The target was subunit S of a bacterial type I restriction-modification system.

Target sequence: MVTEKQIKRCNAQLLFASNIRRIRLEKGFTQERVAELADLHTNYVSSVERGERNISICNIERIAFALDVPMSRLLEAV

Starting nanobody, numbered sequentially along its chain: QVQLQESGGGLVQAGGSLRLSCAASGNISSIDVIGWYRQAPGKEREFVAAIFWDGIPYYADSVKGRFTISRDNAKNTVYLQMNSLKPEDTAVYYCASDGPEYWGQGTQVTVSS

All structures and binding effects described here are computed predictions that only experiments could confirm.

## Step 1: Positions 32 and 100

The starting nanobody, the first template, received p.Asp32Arg/p.Pro100Leu. Its Asp32, in CDR1, formed a salt bridge with target Arg50 and hydrogen bonds with Gln31 and Ser46, while Pro100, in CDR3, had no steady partner. With these mutations applied, binding was predicted to weaken greatly. The variant could not be placed reliably on the target. An arginine facing Arg50 would probably turn attraction into repulsion, although its effect was not isolated.

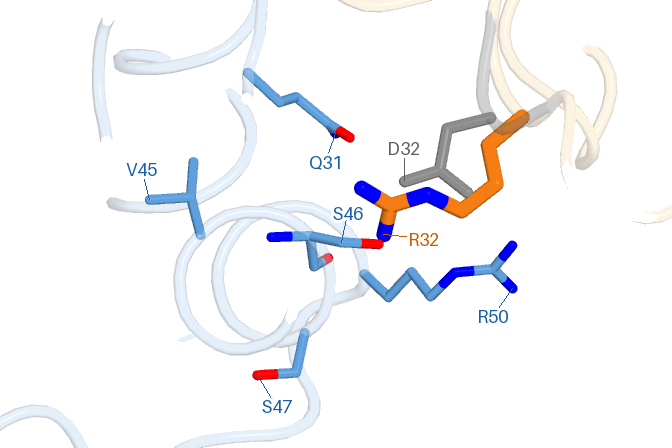
Binder p.Asp32Arg is overlaid on the template pose near target Gln31, Ser46 and Arg50, with the old side chain gray, the new one orange and target residues blue. Here and below, any dashes link polar atoms that lie close in one sampled model; only those that persist from model to model count as bonds in the text.

## Step 2: Positions 32 and 54

The pair p.Asp32Gln/p.Asp54Gly neutralized two binder acids: Asp32, paired with target Arg50, and Asp54 in CDR2, paired with target Arg21. As a result, much of the predicted affinity was lost. No dependable binding geometry emerged, plausibly because neither glutamine nor glycine can offer an arginine a countercharge.

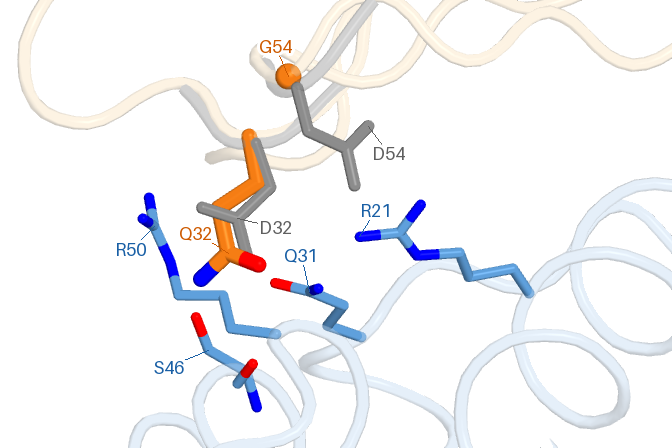
Binder p.Asp32Gln/p.Asp54Gly is overlaid on the template pose beside target Arg21 and Arg50.

## Step 3: Positions 32, 50, 52 and 100

In p.Asp32Glu/p.Ala50Ser/p.Phe52Leu/p.Pro100Ala, the acid facing target Arg50 grew longer and the unengaged proline was replaced. Binder Ala50 and Phe52 had both rested against target Leu25, with Phe52 also meeting Arg21. What the set did, in the model, was reduce binding sharply. The new contacts were uncertain. Keeping the charge at 32 was not enough, perhaps because its reach changed or because Leu25 lost hydrophobic cover.

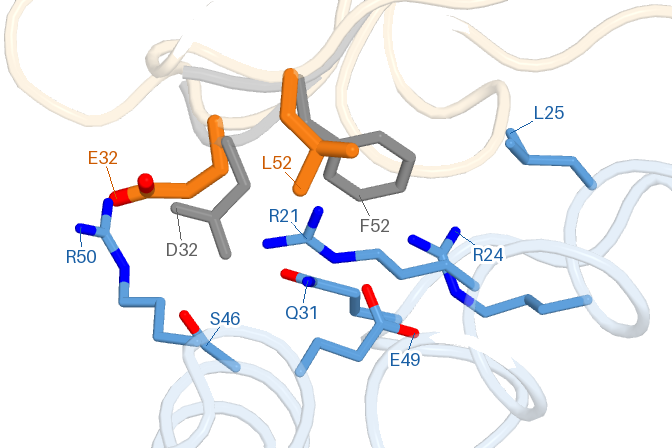
Binder p.Asp32Glu/p.Phe52Leu is overlaid on the template pose near target Arg21, Leu25 and Arg50.

## Step 4: Positions 32 and 98

Next, p.Asp32Ser/p.Asp98Glu altered the partner of target Arg50 together with binder Asp98, which formed a salt bridge with target Arg24 and lay against Gln31. When both were applied, the interaction was expected to weaken. The variant's placement was unresolved. Serine gives up the charge and glutamate needs more room, so either could have contributed.

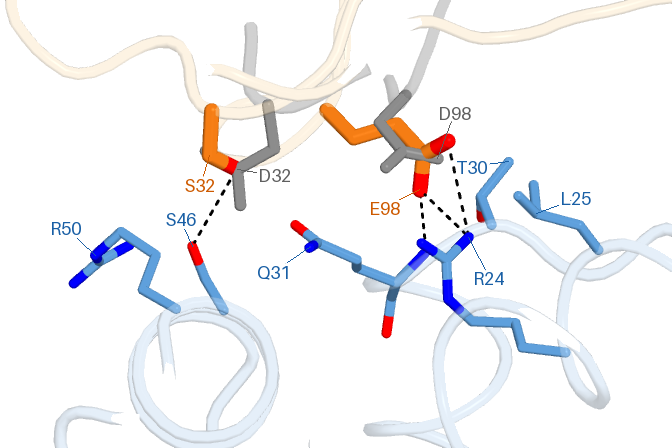
Binder p.Asp32Ser/p.Asp98Glu appears with target Arg24, Gln31 and Arg50.

## Step 5: Positions 32, 58, 99 and 100

The set p.Asp32Gln/p.Tyr58Ser/p.Gly99Asn/p.Pro100His revisited binder Asp32 and Pro100 and added two sites. Tyr58, in CDR2, lay across target Arg21, Arg22 and Leu25 and hydrogen-bonded to Ser18, whereas Gly99 only grazed target Thr30. Computed affinity fell steeply as a result, and no reliable complex was found. Losing both a salt bridge and a broad aromatic surface was a likely cause.

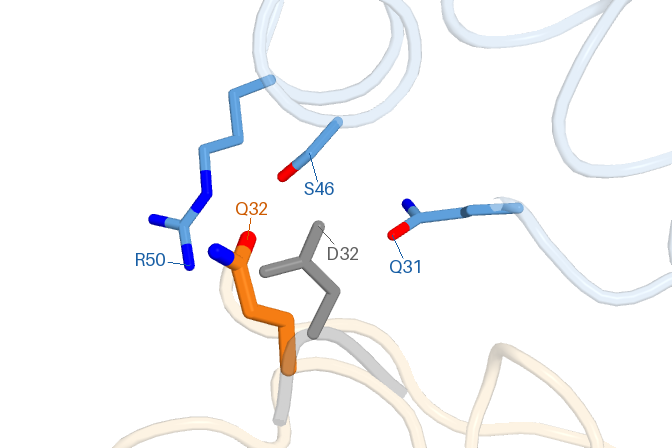
Binder p.Asp32Gln is overlaid on the template pose beside target Gln31, Ser46 and Arg50.

## Step 6: Positions 58 and 100

With p.Tyr58Asp/p.Pro100His, a short acid replaced the ring covering target Arg21, Arg22 and Leu25, and histidine replaced the unengaged proline. The predicted effect was a large reduction in binding, with no clear orientation on the target. An acid near arginines can look attractive, but aspartate probably could not replace a ring's contact with leucine and the arginines' hydrocarbon stems.

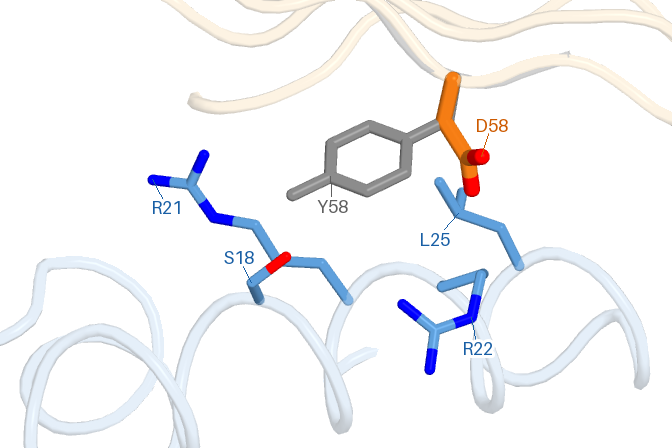
Binder p.Tyr58Asp is overlaid on the template pose near target Ser18, Arg21, Arg22 and Leu25.

## Step 7: Positions 52, 54, 56 and 98

The mutations p.Phe52Tyr/p.Asp54Ser/p.Ile56Thr/p.Asp98Arg centered on target Arg21, which binder Phe52 leaned on, Asp54 paired with and Ile56 brushed. Binder Asp98 paired with target Arg24. Once they were applied, binding was predicted to weaken severely. New contacts could not be assigned. Removing the acid at 54 and putting a positive charge near Arg24 were plausible costs, but a joint result cannot condemn each mutation.

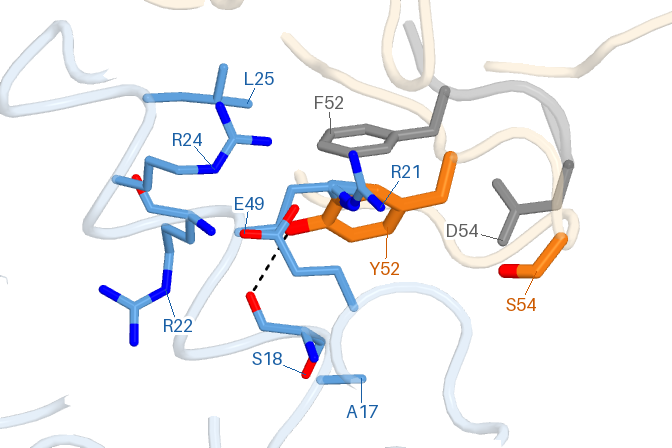
Binder p.Phe52Tyr/p.Asp54Ser is shown with target Arg21, Arg24, Leu25 and Glu49.

## Step 8: Positions 52 and 98

In p.Phe52Asp/p.Asp98Tyr, the ring against target Arg21 and Leu25 became an acid, and the acid beside target Arg24 became a ring. A great deal of modelled affinity was consequently lost, and the binding mode was unclear. Burying a charge against leucine is usually costly, and tyrosine may have been too bulky at 98.

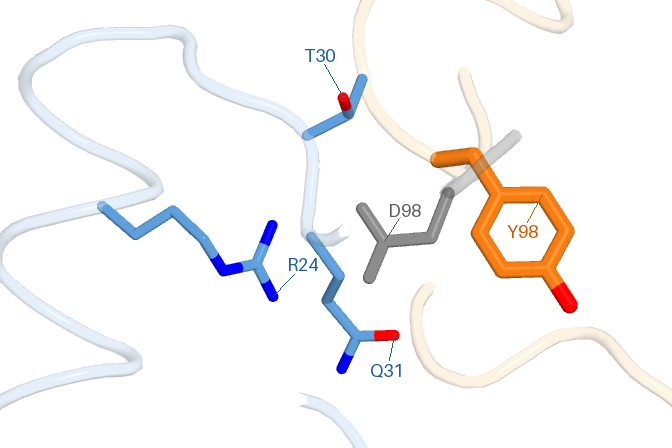
Binder p.Asp98Tyr is overlaid on the template pose beside target Arg24, Thr30 and Gln31.

## Step 9: Positions 52, 56, 58 and 99

The set p.Phe52Met/p.Ile56Val/p.Tyr58Gln/p.Gly99Gln replaced both CDR2 rings lying on target Arg21 and Leu25, plus the residues that skimmed target Arg21 and Thr30. What this did was cut predicted binding heavily. No trustworthy arrangement remained, possibly because flexible chains supply less of a ready-made packing surface than rigid rings.

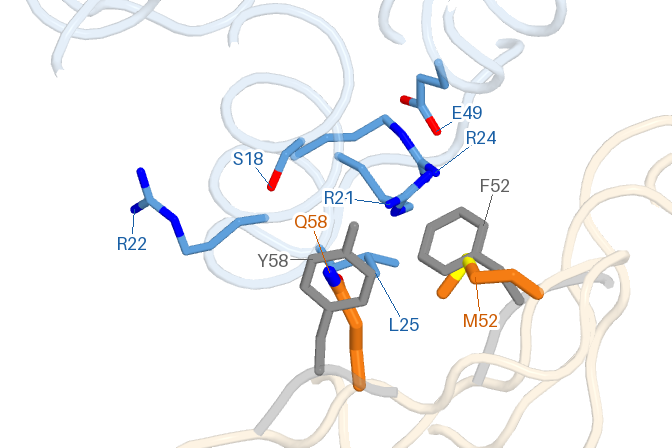
Binder p.Phe52Met/p.Tyr58Gln appears among target Arg21, Arg22 and Leu25.

## Step 10: Positions 32 and 99

The pair p.Asp32Gln/p.Gly99Ser changed the acid linking target Gln31, Ser46 and Arg50, and the glycine near target Thr30. With both in place, the interaction was expected to weaken. Binder Gln32 still touched and hydrogen-bonded to Arg50, but the salt bridge and the bonds to Gln31 and Ser46 were gone. Binder Ser99 gained a hydrogen bond to Gln31, which apparently did not make up for the aspartate's network.

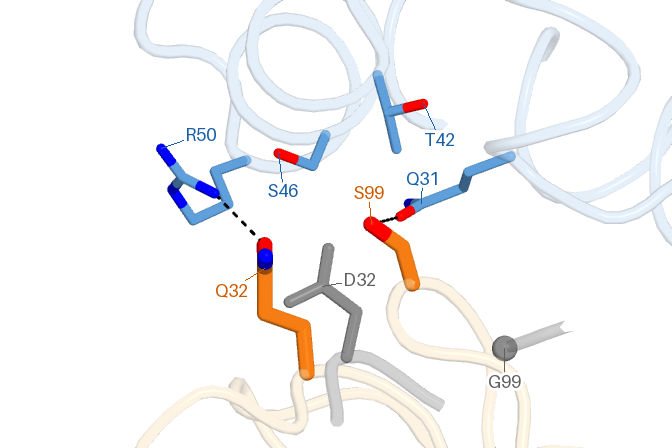
Binder p.Asp32Gln/p.Gly99Ser is shown with target Gln31, Thr42, Ser46 and Arg50.

## Step 11: Positions 52 and 54

Through p.Phe52Arg/p.Asp54Lys, the ring and the acid that met target Arg21 both became basic. The result was a large loss of computed affinity, with no settled placement. Repulsion was a reasonable explanation, since this target helix already carried Arg21, Arg22 and Arg24.

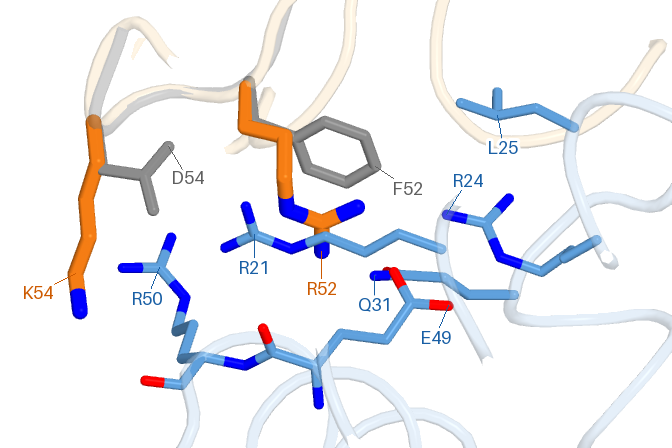
Binder p.Phe52Arg/p.Asp54Lys is overlaid on the template pose near target Arg21, Arg24 and Glu49.

## Step 12: Positions 50 and 98

The pair p.Ala50Met/p.Asp98Glu enlarged the alanine touching target Leu25 and the acid paired with target Arg24. Its modelled effect was to reduce binding greatly, leaving the contacts undetermined. Glu98 had accompanied a smaller loss in step 4, hinting that methionine crowded Leu25, though the differing partner mutations made this comparison indirect.

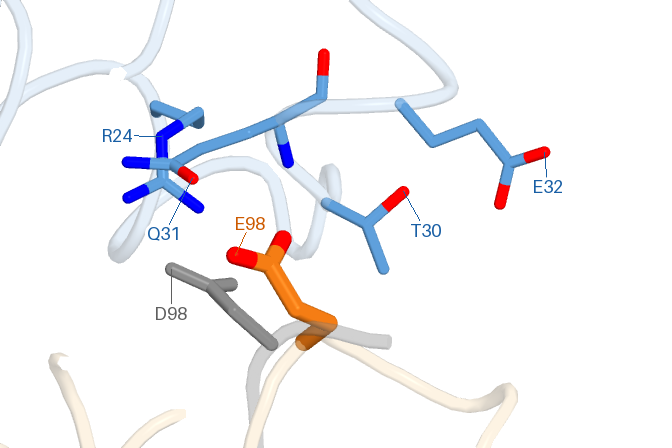
Binder p.Asp98Glu is overlaid on the template pose beside target Arg24, Thr30, Gln31 and Glu32.

## Step 13: Positions 58 and 98

In p.Tyr58Glu/p.Asp98Glu, glutamate replaced both the ring spanning target Arg21, Arg22 and Leu25 and the partner of target Arg24. When these were applied, binding was predicted to become far weaker. The model offered no firm geometry. Extra negative charge again seemed a poor substitute for aromatic packing.

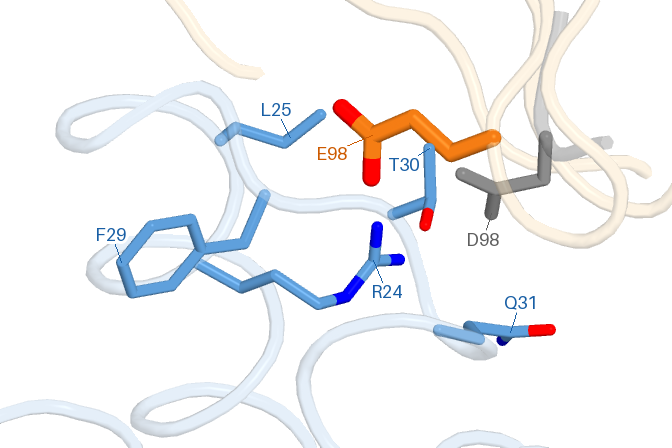
Binder p.Asp98Glu is overlaid on the template pose near target Arg24, Leu25 and Gln31.

## Step 14: Positions 58 and 98 again

The same binder residues, facing target Leu25 and Arg24 respectively, underwent p.Tyr58Leu/p.Asp98His. Predicted affinity dropped sharply as a result, and the interface could not be defined. Leucine may have lacked the ring's breadth, while histidine added bulk at 98, but their effects could not be separated.

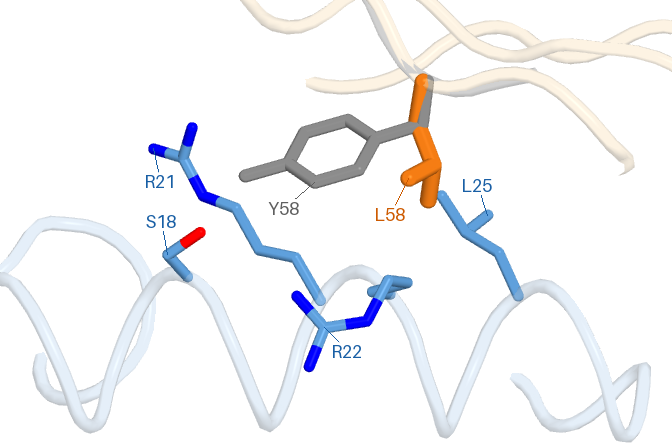
Binder p.Tyr58Leu is overlaid on the template pose beside target Ser18, Arg21, Arg22 and Leu25.

## Step 15: Positions 52 and 99

The pair p.Phe52Tyr/p.Gly99Tyr added a hydroxyl to the ring on target Arg21 and Leu25, and a side chain where glycine had hardly reached target Thr30. What it did was boost predicted binding, and the variant became the template.

Binder Tyr52 kept the old packing, also met target Glu49, and hydrogen-bonded to Arg24 and Glu49. Binder Tyr99 settled against target Thr42, Asn43 and Ser46. A hydroxyl can both donate and accept hydrogen bonds, which probably suited the oppositely charged pair, while the ring at 99 covered more helical surface. Either could have driven the gain. Tyr52 had also appeared in step 7, suggesting that its companions caused that loss.

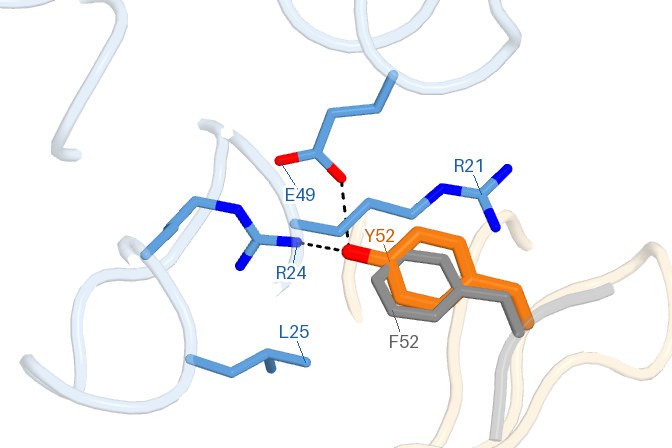
Binder p.Phe52Tyr is shown with target Arg21, Arg24, Leu25 and Glu49.

## Step 16: Positions 100 and 101

The new template received p.Pro100Tyr/p.Glu101Thr. Binder Pro100 still lacked a steady contact, while Glu101 hydrogen-bonded to target Thr30 and sat near the like-charged Glu32. With these mutations applied, binding was expected to weaken, so neither was kept.

Binder Tyr100 only brushed target Thr30 and Glu32, and Thr101 hydrogen-bonded to both. Binder Asp98 traded its packing against Thr30 and Gln31 for packing against Arg24, and now bonded to the Gln31 backbone through its own backbone. Binder Tyr99 gained a backbone bond to Glu32. These contacts, which included relief of a likely repulsion, did not explain the loss.

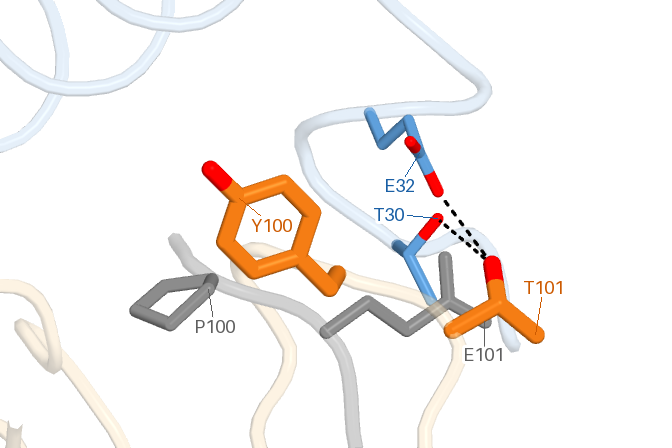
Binder p.Pro100Tyr/p.Glu101Thr appears beside target Thr30 and Glu32, with the template overlaid on the variant's pose.

## Step 17: Positions 31, 53, 98 and 99

The set p.Ile31Val/p.Trp53Phe/p.Asp98Gly/p.Tyr99His involved all three CDRs. Binder Ile31 had no steady partner, and Trp53 leaned on target Arg50. Binder Asp98 paired with target Arg24 and contacted Thr30 and Gln31, while Tyr99 covered target Thr42, Asn43 and Ser46. As a result of these mutations, predicted affinity was gained, and all four entered the template.

Binder Val31 lightly touched Arg50, and Phe53 preserved the aromatic contact there. His99 lay against Thr42 and Ser46, hydrogen-bonded to Asn43 and Ser46, and used its backbone to bond with Gln31. Gly98 only grazed Gln31, so the Arg24 salt bridge was dispensable in this setting. Glycine may have let the loop adjust while histidine's polar ring matched a polar patch, but no mutation was tested alone.

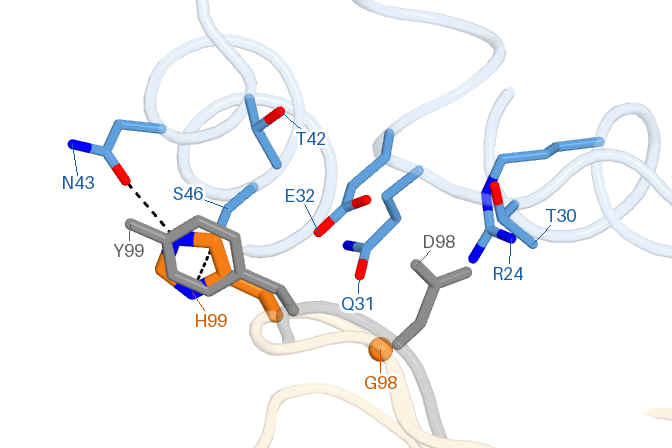
Binder p.Asp98Gly/p.Tyr99His is shown with target Arg24, Gln31, Thr42, Asn43 and Ser46.

## Step 18: Positions 53 and 58

The pair p.Phe53Asp/p.Tyr58His changed the ring on target Arg50 and the ring across target Arg21, Arg22 and Leu25. Its computed effect was to reduce binding greatly, and the template stayed unchanged. No convincing complex emerged. Aspartate removed an aromatic face from Arg50, and histidine is smaller and more polar than tyrosine, so packing may have suffered at both sites.

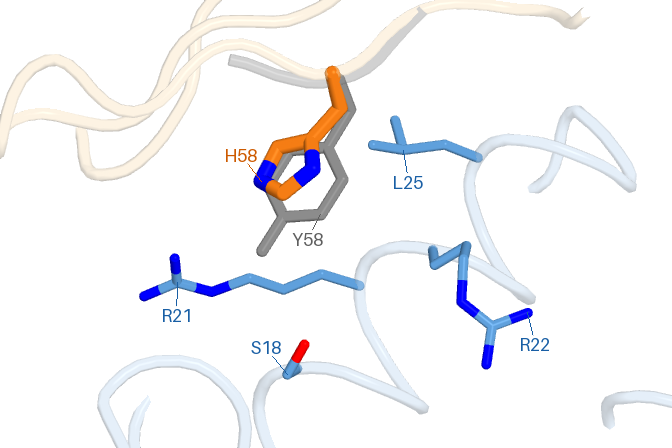
Binder p.Tyr58His is overlaid on the template pose near target Ser18, Arg21, Arg22 and Leu25.

## The resulting design

The best design came from step 17 and carried p.Ile31Val/p.Phe52Tyr/p.Trp53Phe/p.Asp98Gly/p.Gly99His relative to the start. It was predicted to bind far better than the starting nanobody, with a confidently modelled interface.

Final sequence: QVQLQESGGGLVQAGGSLRLSCAASGNISSVDVIGWYRQAPGKEREFVAAIYFDGIPYYADSVKGRFTISRDNAKNTVYLQMNSLKPEDTAVYYCASGHPEYWGQGTQVTVSS

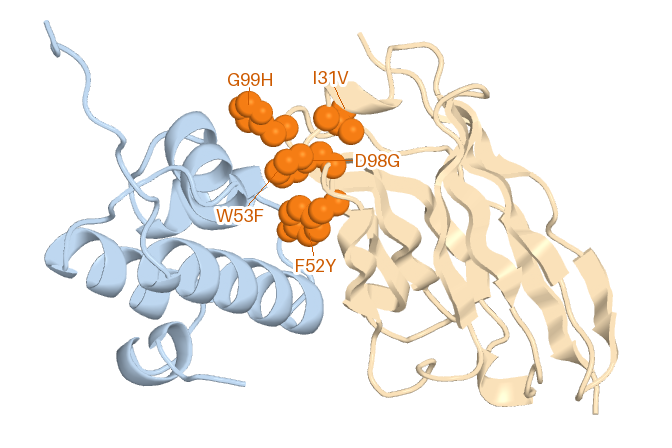
The whole final complex shows the target in pale blue, the binder in pale orange and side chains that differ from the start as orange spheres.

The predictions favored a binder that met the target's arginines with both acids and rings. Binder Asp32 and Asp54 supplied salt bridges to target Arg50 and Arg21, with aromatic residues at binder positions 53 and 58 lying against the same arginines. Target Leu25 was covered by binder Tyr58, framework Phe47 and the small Ala50. The favored additions were rings able to hydrogen-bond: Tyr52 toward target Arg24 and Glu49, and His99 toward target Asn43 and Ser46, accompanied by glycine at 98.

The predictions disfavored variants that replaced Asp32, Asp54 or Tyr58, removed the ring at 52, enlarged position 50 or 98, or brought positive charge toward the arginines. Acids in place of the contacting rings also fared poorly. Because mutations always came in groups, these preferences were better supported as a pattern than for any single residue.